Student: The target is a DUF6908 domain-containing protein from Sphingobacteriaceae. Its site is mostly strands, with a few loop residues, and the binder is a helical minibinder of 68 residues.

Target: MKSLNENSTAIFCCLIKMMAGSEHLEIANEPFPPLTIEKVGEGVKTPMGAACVYSLGHYNRQLGELMLEKEMWFLILDNRSGSPIDFEKADVFPCMFQQTNFDIIQESIEFKNGIMGNVDTELQEEHVYLATLWLCDIEQQSFLRW

Starting binder: MLSLKELLEIAQEFRRKYPEERALRRIRFLFFVYFPDFGSKEFIKRIFKASSVEELFEIFEEYREKNS

Predicted starting complex, target first:
């Protein structure tokens, strides 16, 4: 399993904190296209415990309509040991990436019946790299509210 | 373990509960994570390529007919 580095994890966790308990947040930041973060599911079973899945999506405008340009799903271990969620040290793993312009749909983690299965670690490492670049851009474009 | 029937019932619940874009994403999650091993990666690709909730249910009905 290949997780995000510390800096990328901190940026991603900031986005989750901005959700303020909501399961969906759209972040408008003109002139950049909007960014969407959504908790798409929970209760996924992994060898390391129960996990949630979050979607990070970037849209673009086509013919006056918002169209999904790219989306990545992240597996995040649920709150452990009854502690409040500690996002500074959360383990965040990419599990799916899609990019509409190139007809790309790539899953790095296989799931069956709510249980984590095989992991394509080479593909997941590529997605970690992509997420590093993307999250850095998100920070530099001032999407975050600390 | 969820049956296909149970998955479809949950998907209909999401369809009623959420706006279409959010419903679409949640139904994709449901099948990506909980789908019994009925098909190839081709099925998963079709689910993510679907542009509407209606299209998703057409895919599910096609799958059910093939496996009836």
């Amino acid at each position: 399993m290949k997780s995000l580095n510390e800096n990328s994890t901190a940026i991603f966790c900031c986005l989750i904190k901005m959700m303020a308990g909501s399961e969906h947040l759209e972040i408008a930041n003109e002139p950049f296209p909007p960014l969407t973060i959504e908790k798409v599911g929970e209760g996924v079973k992994t060898p390391m415990g129960a996990a949630c899945v979050y979607s990070l999506g970037h849209y673009n405008r086509q013919l006056g309509e918002l169209m999904l340009e790219k989306e990545m799903w992240f597996l995040i271990l649920d709150n452990r040991s009854g502690s409040p969620i500690d996002f500074e040290k959360a383990d965040v793993f990419p599990c799916m990436f899609q990019q509409t312009n190139f007809d790309i749909i790539q899953e790095s983690i296989e799931f069956k019946n709510g249980i984590m299965g095989n992991v394509d670690t080479e593909l997941q490492e590529e997605h970690v790299y992509l997420a590093t670049l993307w999250l850095c851009d998100i920070e530099q474009q001032s999407f975050l509210r600390w | 373990m969820l049956s296909l029937k149970e998955l479809l019932e949950i998907a209909q619940e999401f369809r009623r509960k959420y706006p279409e874009e959010r419903a679409l994403r949640r139904i994709r999650f449901l099948f990506f994570v909980y789908f019994p091993d009925f098909g190839s990666k081709e099925f998963i690709k079709r689910i993510f390529k679907a542009s509407s909730v209606e299209e998703l249910f057409e895919i599910f009905e096609e799958y059910r007919e093939k496996n009836s």

Tutor: Every structure and binding effect here is computed, not measured. Each variant is compared with the baseline, the best design so far.

Student: Would you expect binder valine 33 to tryptophan to destabilise the complex?

Tutor: Yes, it is likely greatly destabilised. Val33, on helix 2, rests against target Phe111 and Gly114, with backbone hydrogen bonds to Asn113 and Gly114. Tryptophan yields no reliable bound structure, perhaps because it is too bulky.

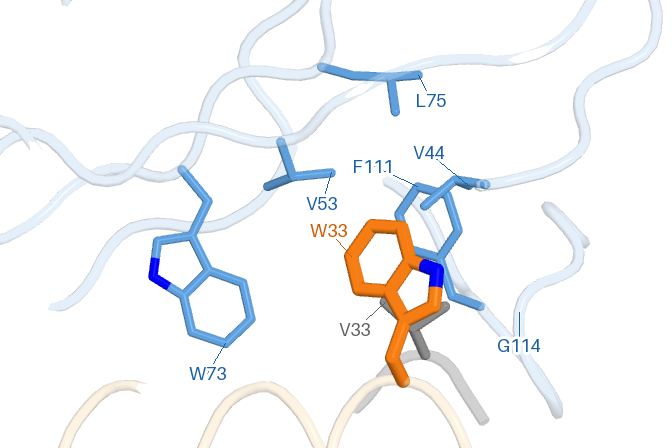
Valine 33 to tryptophan near target Phe111 and Gly114, with the old side chain gray, the new orange and target residues blue. Each close-up shows one of several predicted models, with close polar atoms joined by dashes; the description keeps to bonds found in a majority of the models.

Student: Does phenylalanine 29 to tryptophan weaken or strengthen the grip?

Tutor: It is predicted to weaken it. Phe29, on helix 2, lies against target Val40, Gly41, Val44, Val53 and Trp73. Tryptophan loses Val44, suggesting a poorer fit in this hydrophobic patch.

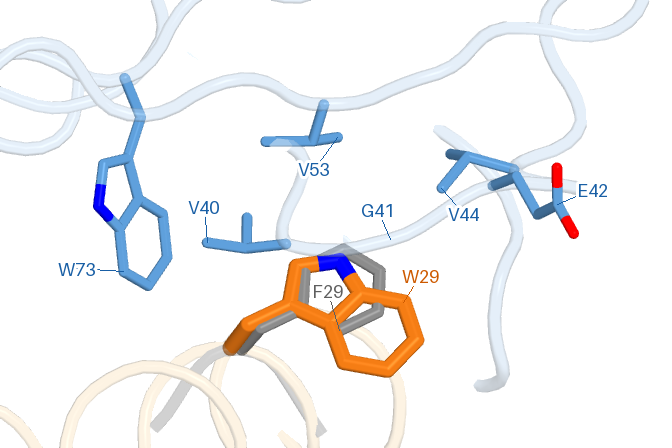
Phenylalanine 29 to tryptophan among target Val40, Val44, Val53 and Trp73.

Student: Should I prioritize arginine 22 to asparagine?

Tutor: No, predicted binding falls sharply. Arg22, on helix 2, touches target His24 and forms a salt bridge with Glu38. Short, neutral asparagine only grazes them, and binder Arg26 also loses its bridge to Glu38.

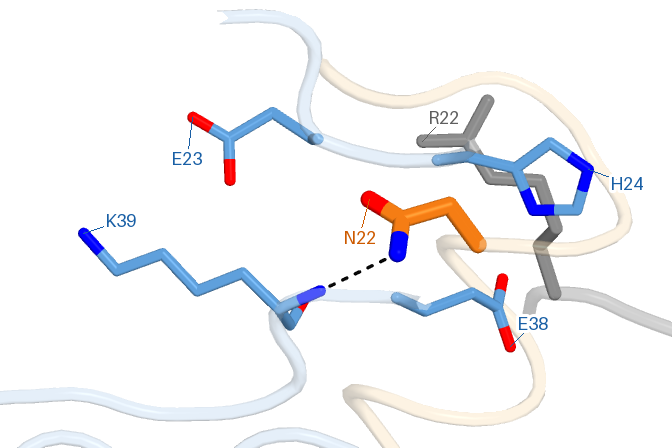
Arginine 22 to asparagine near target Glu23, His24 and Glu38.

Student: In which direction does phenylalanine 29 to histidine push binding?

Tutor: Far downward, in the prediction, with no dependable placement of the binder. A smaller, polar ring probably suits the target's valines and Trp73 poorly.

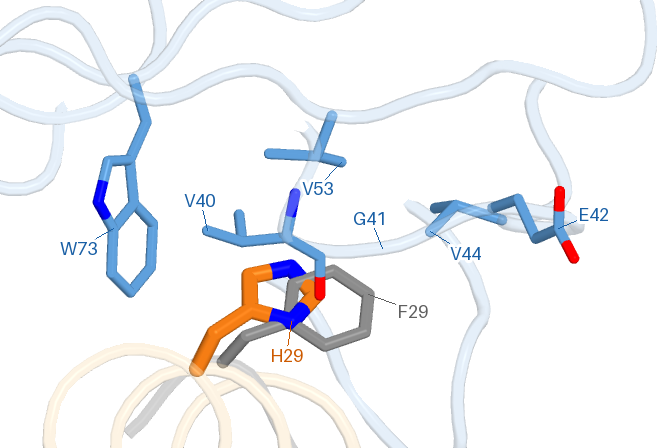
Phenylalanine 29 to histidine among target Val40, Val44, Val53 and Trp73.

Student: Phenylalanine 14 to leucine would impair recognition. True?

Tutor: Not true; predicted recognition stays about steady. Neither residue at this helix 1 position makes lasting contact with the target.

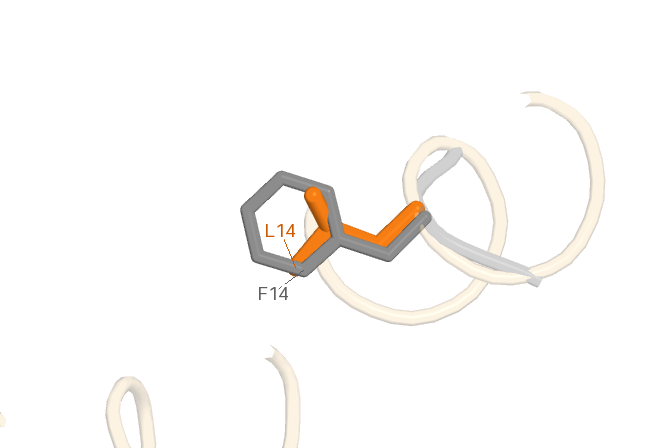
Phenylalanine 14 to leucine, with no target residue close enough to show.

Student: Would valine 33 to serine destabilise the complex?

Tutor: Yes, a large destabilisation is predicted. Serine keeps the backbone hydrogen bonds and touches target Phe111, but no longer nestles against Gly114, and binder Glu21 loses target Tyr59. Taken with tryptophan, this suggests a need for a compact hydrophobic side chain.

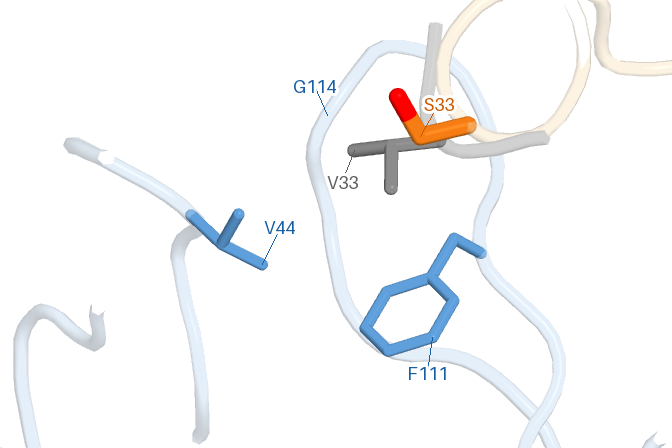
Valine 33 to serine beside target Val44, Phe111 and Gly114.

Student: Does phenylalanine 29 to leucine loosen or tighten the grip?

Tutor: It loosens the modelled grip considerably. Leucine retains target Val40, Val53 and Trp73 but misses Gly41 and Val44, while binder Arg25 loses its salt bridge to Glu71. Phenylalanine's size and flat shape seem to matter alongside its hydrophobicity.

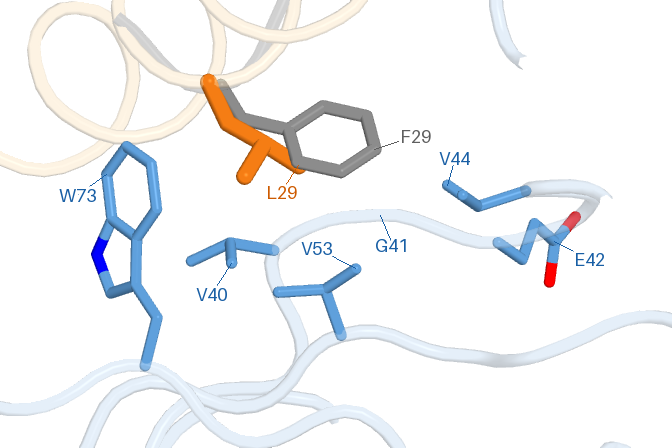
Phenylalanine 29 to leucine among target Val40, Gly41, Val44, Val53 and Trp73.

Student: Is arginine 22 to lysine worth prioritizing?

Tutor: No, expected binding drops steeply. Lysine pairs with target Glu23, abandoning His24 and Glu38. Binder Leu2 gains a hydrogen bond to target Asn113, but Glu21 loses Tyr59 and Arg25 loses Glu71. Charge alone appears insufficient; arginine's reach and broad tip probably count.

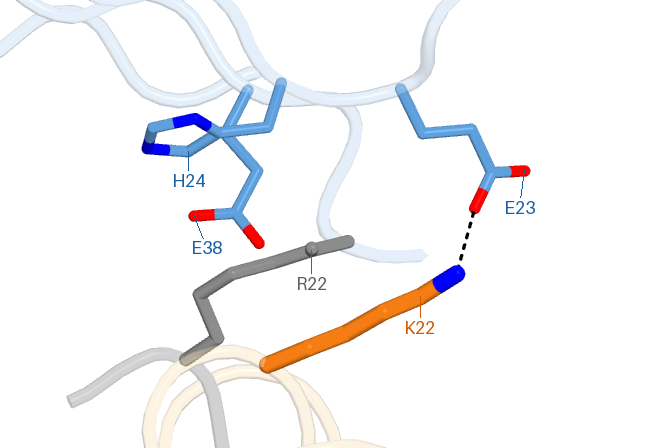
Arginine 22 to lysine near target Glu23, His24 and Glu38.

Student: Which way does phenylalanine 35 to leucine move binding?

Tutor: Upward, by prediction, so it joins the baseline. Phe35, in the loop after helix 2, has no persistent target contact, whereas Leu35 forms a backbone hydrogen bond with target Asn113. Binder Tyr34 gains a bond to the Glu42 backbone, and binder Lys41 and Ile44 engage Glu107, although Glu21 loses Tyr59 and Arg25 loses Glu71. Leucine may let the loop settle differently.

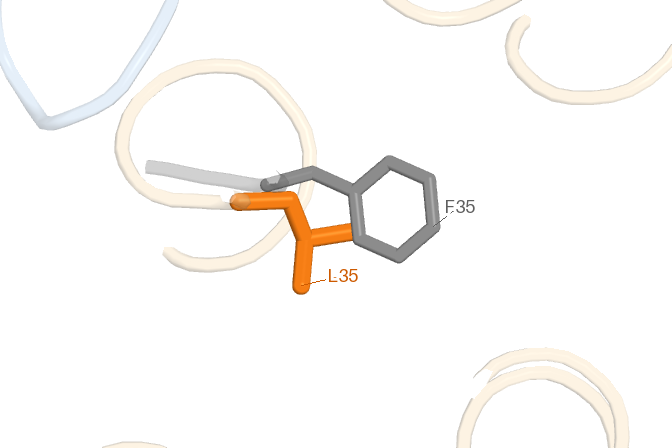
Phenylalanine 35 to leucine, with no target residue near enough to draw.

Student: Tyrosine 34 to histidine would impair recognition. True?

Tutor: Not true; computed recognition is about the same, and tyrosine stays. Tyr34, ending helix 2, hydrogen bonds to the backbone of target Glu42 and Gly43 and leans on Asn113 and Gly114. Histidine keeps only the Gly114 contact, so those bonds appear dispensable here.

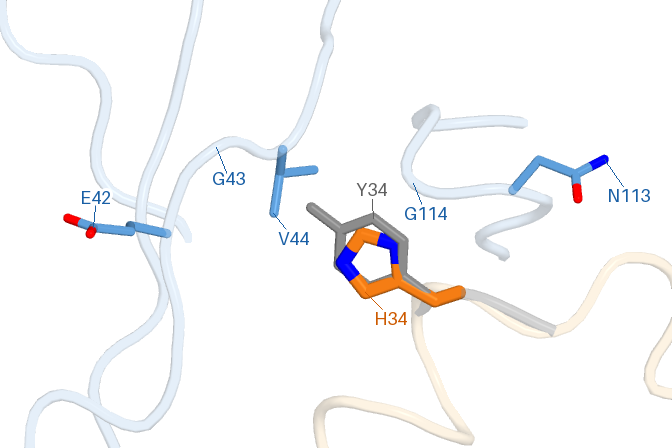
Tyrosine 34 to histidine near target Glu42, Gly43, Asn113 and Gly114.

Student: Would you expect lysine 41 to methionine to destabilise the complex?

Tutor: Yes, likely severely. Lys41, on helix 3, forms a salt bridge with target Glu107. Uncharged methionine finds no stable partner, and binder Tyr34 and Leu35 lose their bonds to Glu42 and Asn113. The charge pair may help position that whole region.

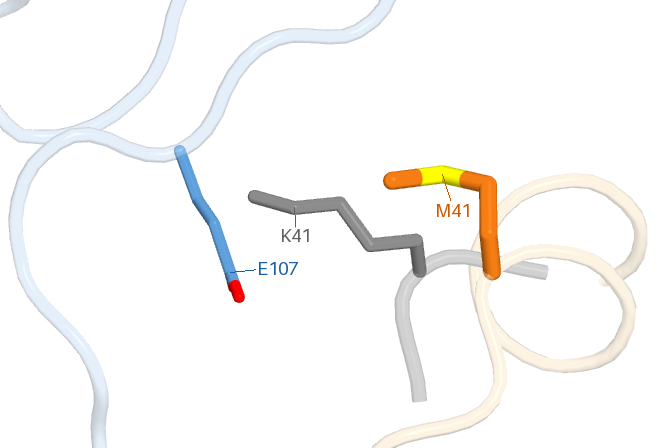
Lysine 41 to methionine beside target Glu107.

Student: Does tyrosine 34 to glutamine weaken or strengthen the grip?

Tutor: It weakens the predicted grip. Glutamine trades tyrosine's contacts for a backbone hydrogen bond with target Asn113. Binder Pro36 reaches target Lys112, but Val33 no longer rests on Gly114. A flexible amide may be a poor substitute for a ring.

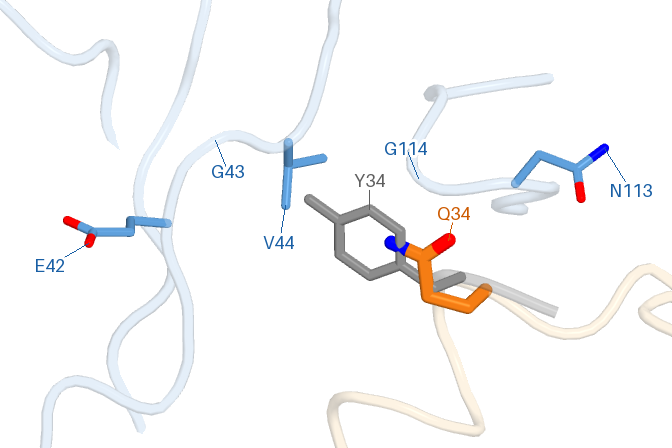
Tyrosine 34 to glutamine near target Glu42, Gly43, Asn113 and Gly114.

Student: Should I prioritize isoleucine 44 to threonine?

Tutor: No, modelled binding falls a long way. Ile44, on helix 3, lies against target Glu107, which smaller, polar threonine scarcely reaches. Binder Tyr34 and Leu35 again lose their bonds to Glu42 and Asn113, so isoleucine's nonpolar bulk may support the surrounding fit.

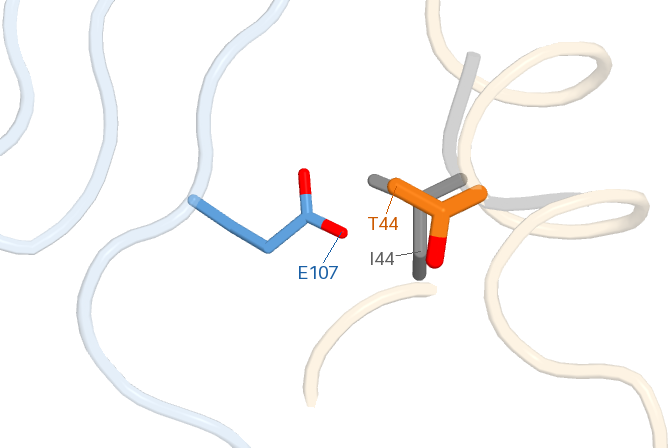
Isoleucine 44 to threonine beside target Glu107.

Student: In which direction does lysine 45 to arginine push binding?

Tutor: Upward in the prediction, and the baseline now carries it alongside Leu35. Lys45, on helix 3, touches target Ile105. Arginine instead forms a salt bridge with Asp103 and hydrogen bonds to its backbone, which its broad, charged tip suits. Binder Glu21 also regains its bond to target Tyr59.

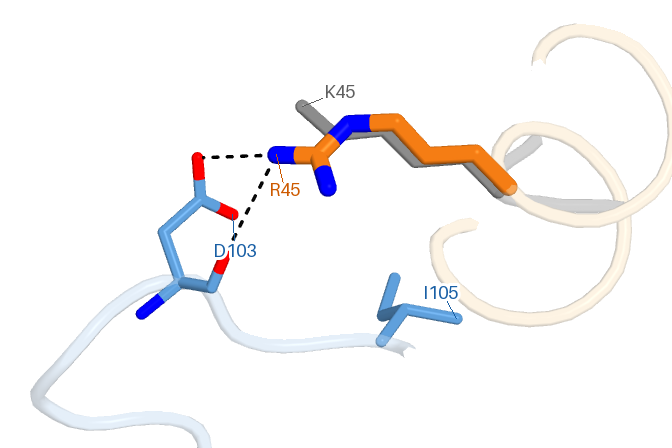
Lysine 45 to arginine near target Asp103 and Ile105.

Student: Tyrosine 34 to serine would impair recognition. True?

Tutor: True, predicted recognition is badly impaired. Serine makes only a backbone hydrogen bond with target Asn113, and binder Val33 no longer rests on Gly114. It is probably too small to cover the loop as a ring does.

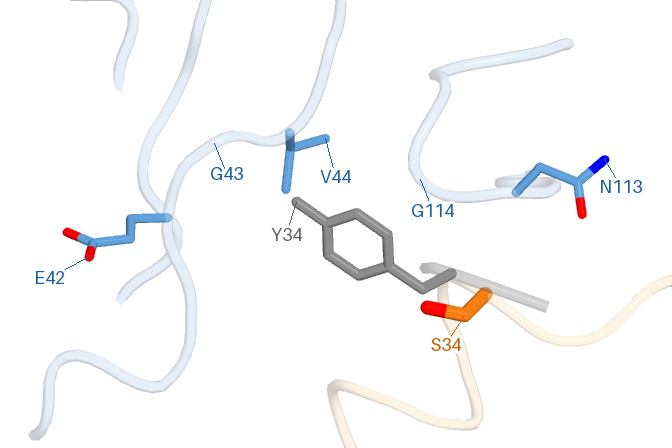
Tyrosine 34 to serine near target Glu42, Gly43, Asn113 and Gly114.

Student: Would tyrosine 34 to asparagine destabilise the complex?

Tutor: Yes, likely by a wide margin. Asparagine replaces tyrosine's contacts with a hydrogen bond to the target Gly114 backbone, and binder Leu35 loses Asn113. Of the replacements here, only histidine holds up, which points to a ring resting on Gly114.

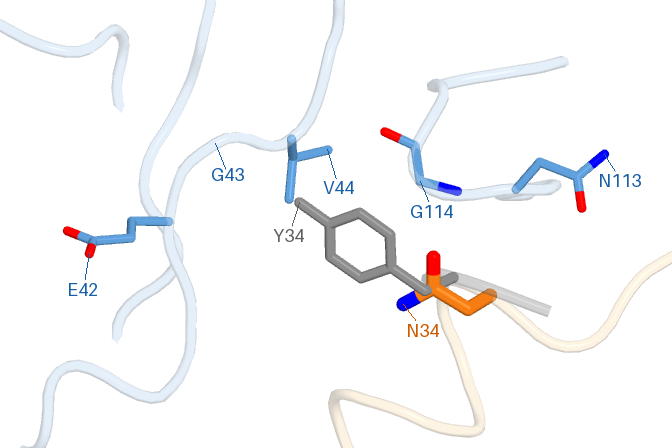
Tyrosine 34 to asparagine near target Glu42, Gly43, Asn113 and Gly114.

Student: What does isoleucine 44 to arginine do to the grip?

Tutor: It is predicted to weaken it. Arginine keeps contact with target Glu107 and adds a salt bridge, but binder Arg28 loses Trp73, Phe29 loses Val44 and Tyr34 loses Gly43. The longer side chain may disturb how helix 2 sits.

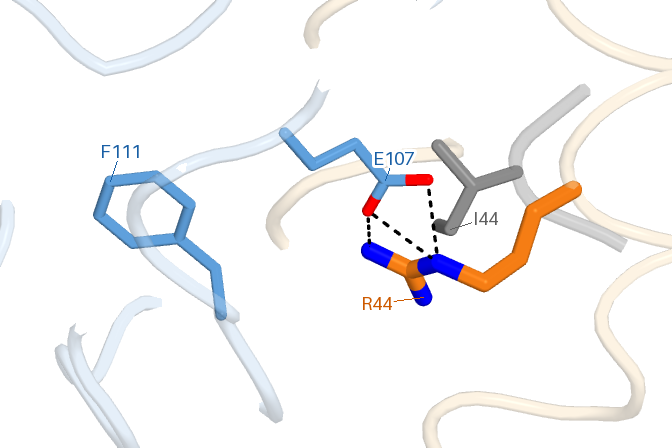
Isoleucine 44 to arginine near target Glu107 and Phe111.

Student: Which design is best overall?

Tutor: The one carrying phenylalanine 35 to leucine and lysine 45 to arginine. It has a confidently modelled interface and is predicted to bind far better than the start.

Final binder: MLSLKELLEIAQEFRRKYPEERALRRIRFLFFVYLPDFGSKEFIRRIFKASSVEELFEIFEEYREKNS

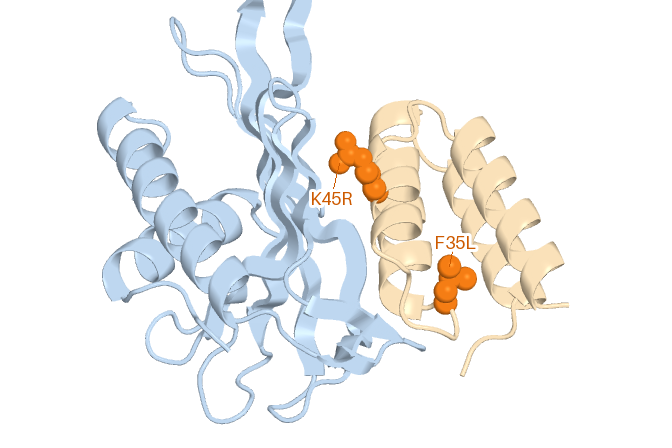
The final complex, with the target pale blue, the binder pale orange and the side chains of Leu35 and Arg45 as orange spheres.

Student: What does this target want from a binder?

Tutor: The predictions favor a closely fitted hydrophobic centre: binder Phe29 against the target's valines and Trp73, and compact Val33 against Phe111 and Gly114. Binder Phe32 and Phe48 also touch Trp73, though neither is varied. Beside the target's Asn113 and Gly114, they favor a ring at binder position 34 and leucine at 35.

Around that centre, they favor positive binder residues facing target acids: Arg22 at Glu38, Lys41 at Glu107 and Arg45 at Asp103, with nonpolar isoleucine at 44. They argue against resizing binder positions 29 or 33, putting a ringless polar residue at 34, or removing the charge at 22 or 41. Lysine and arginine are not interchangeable in these models, and an extra salt bridge need not repay lost contacts elsewhere.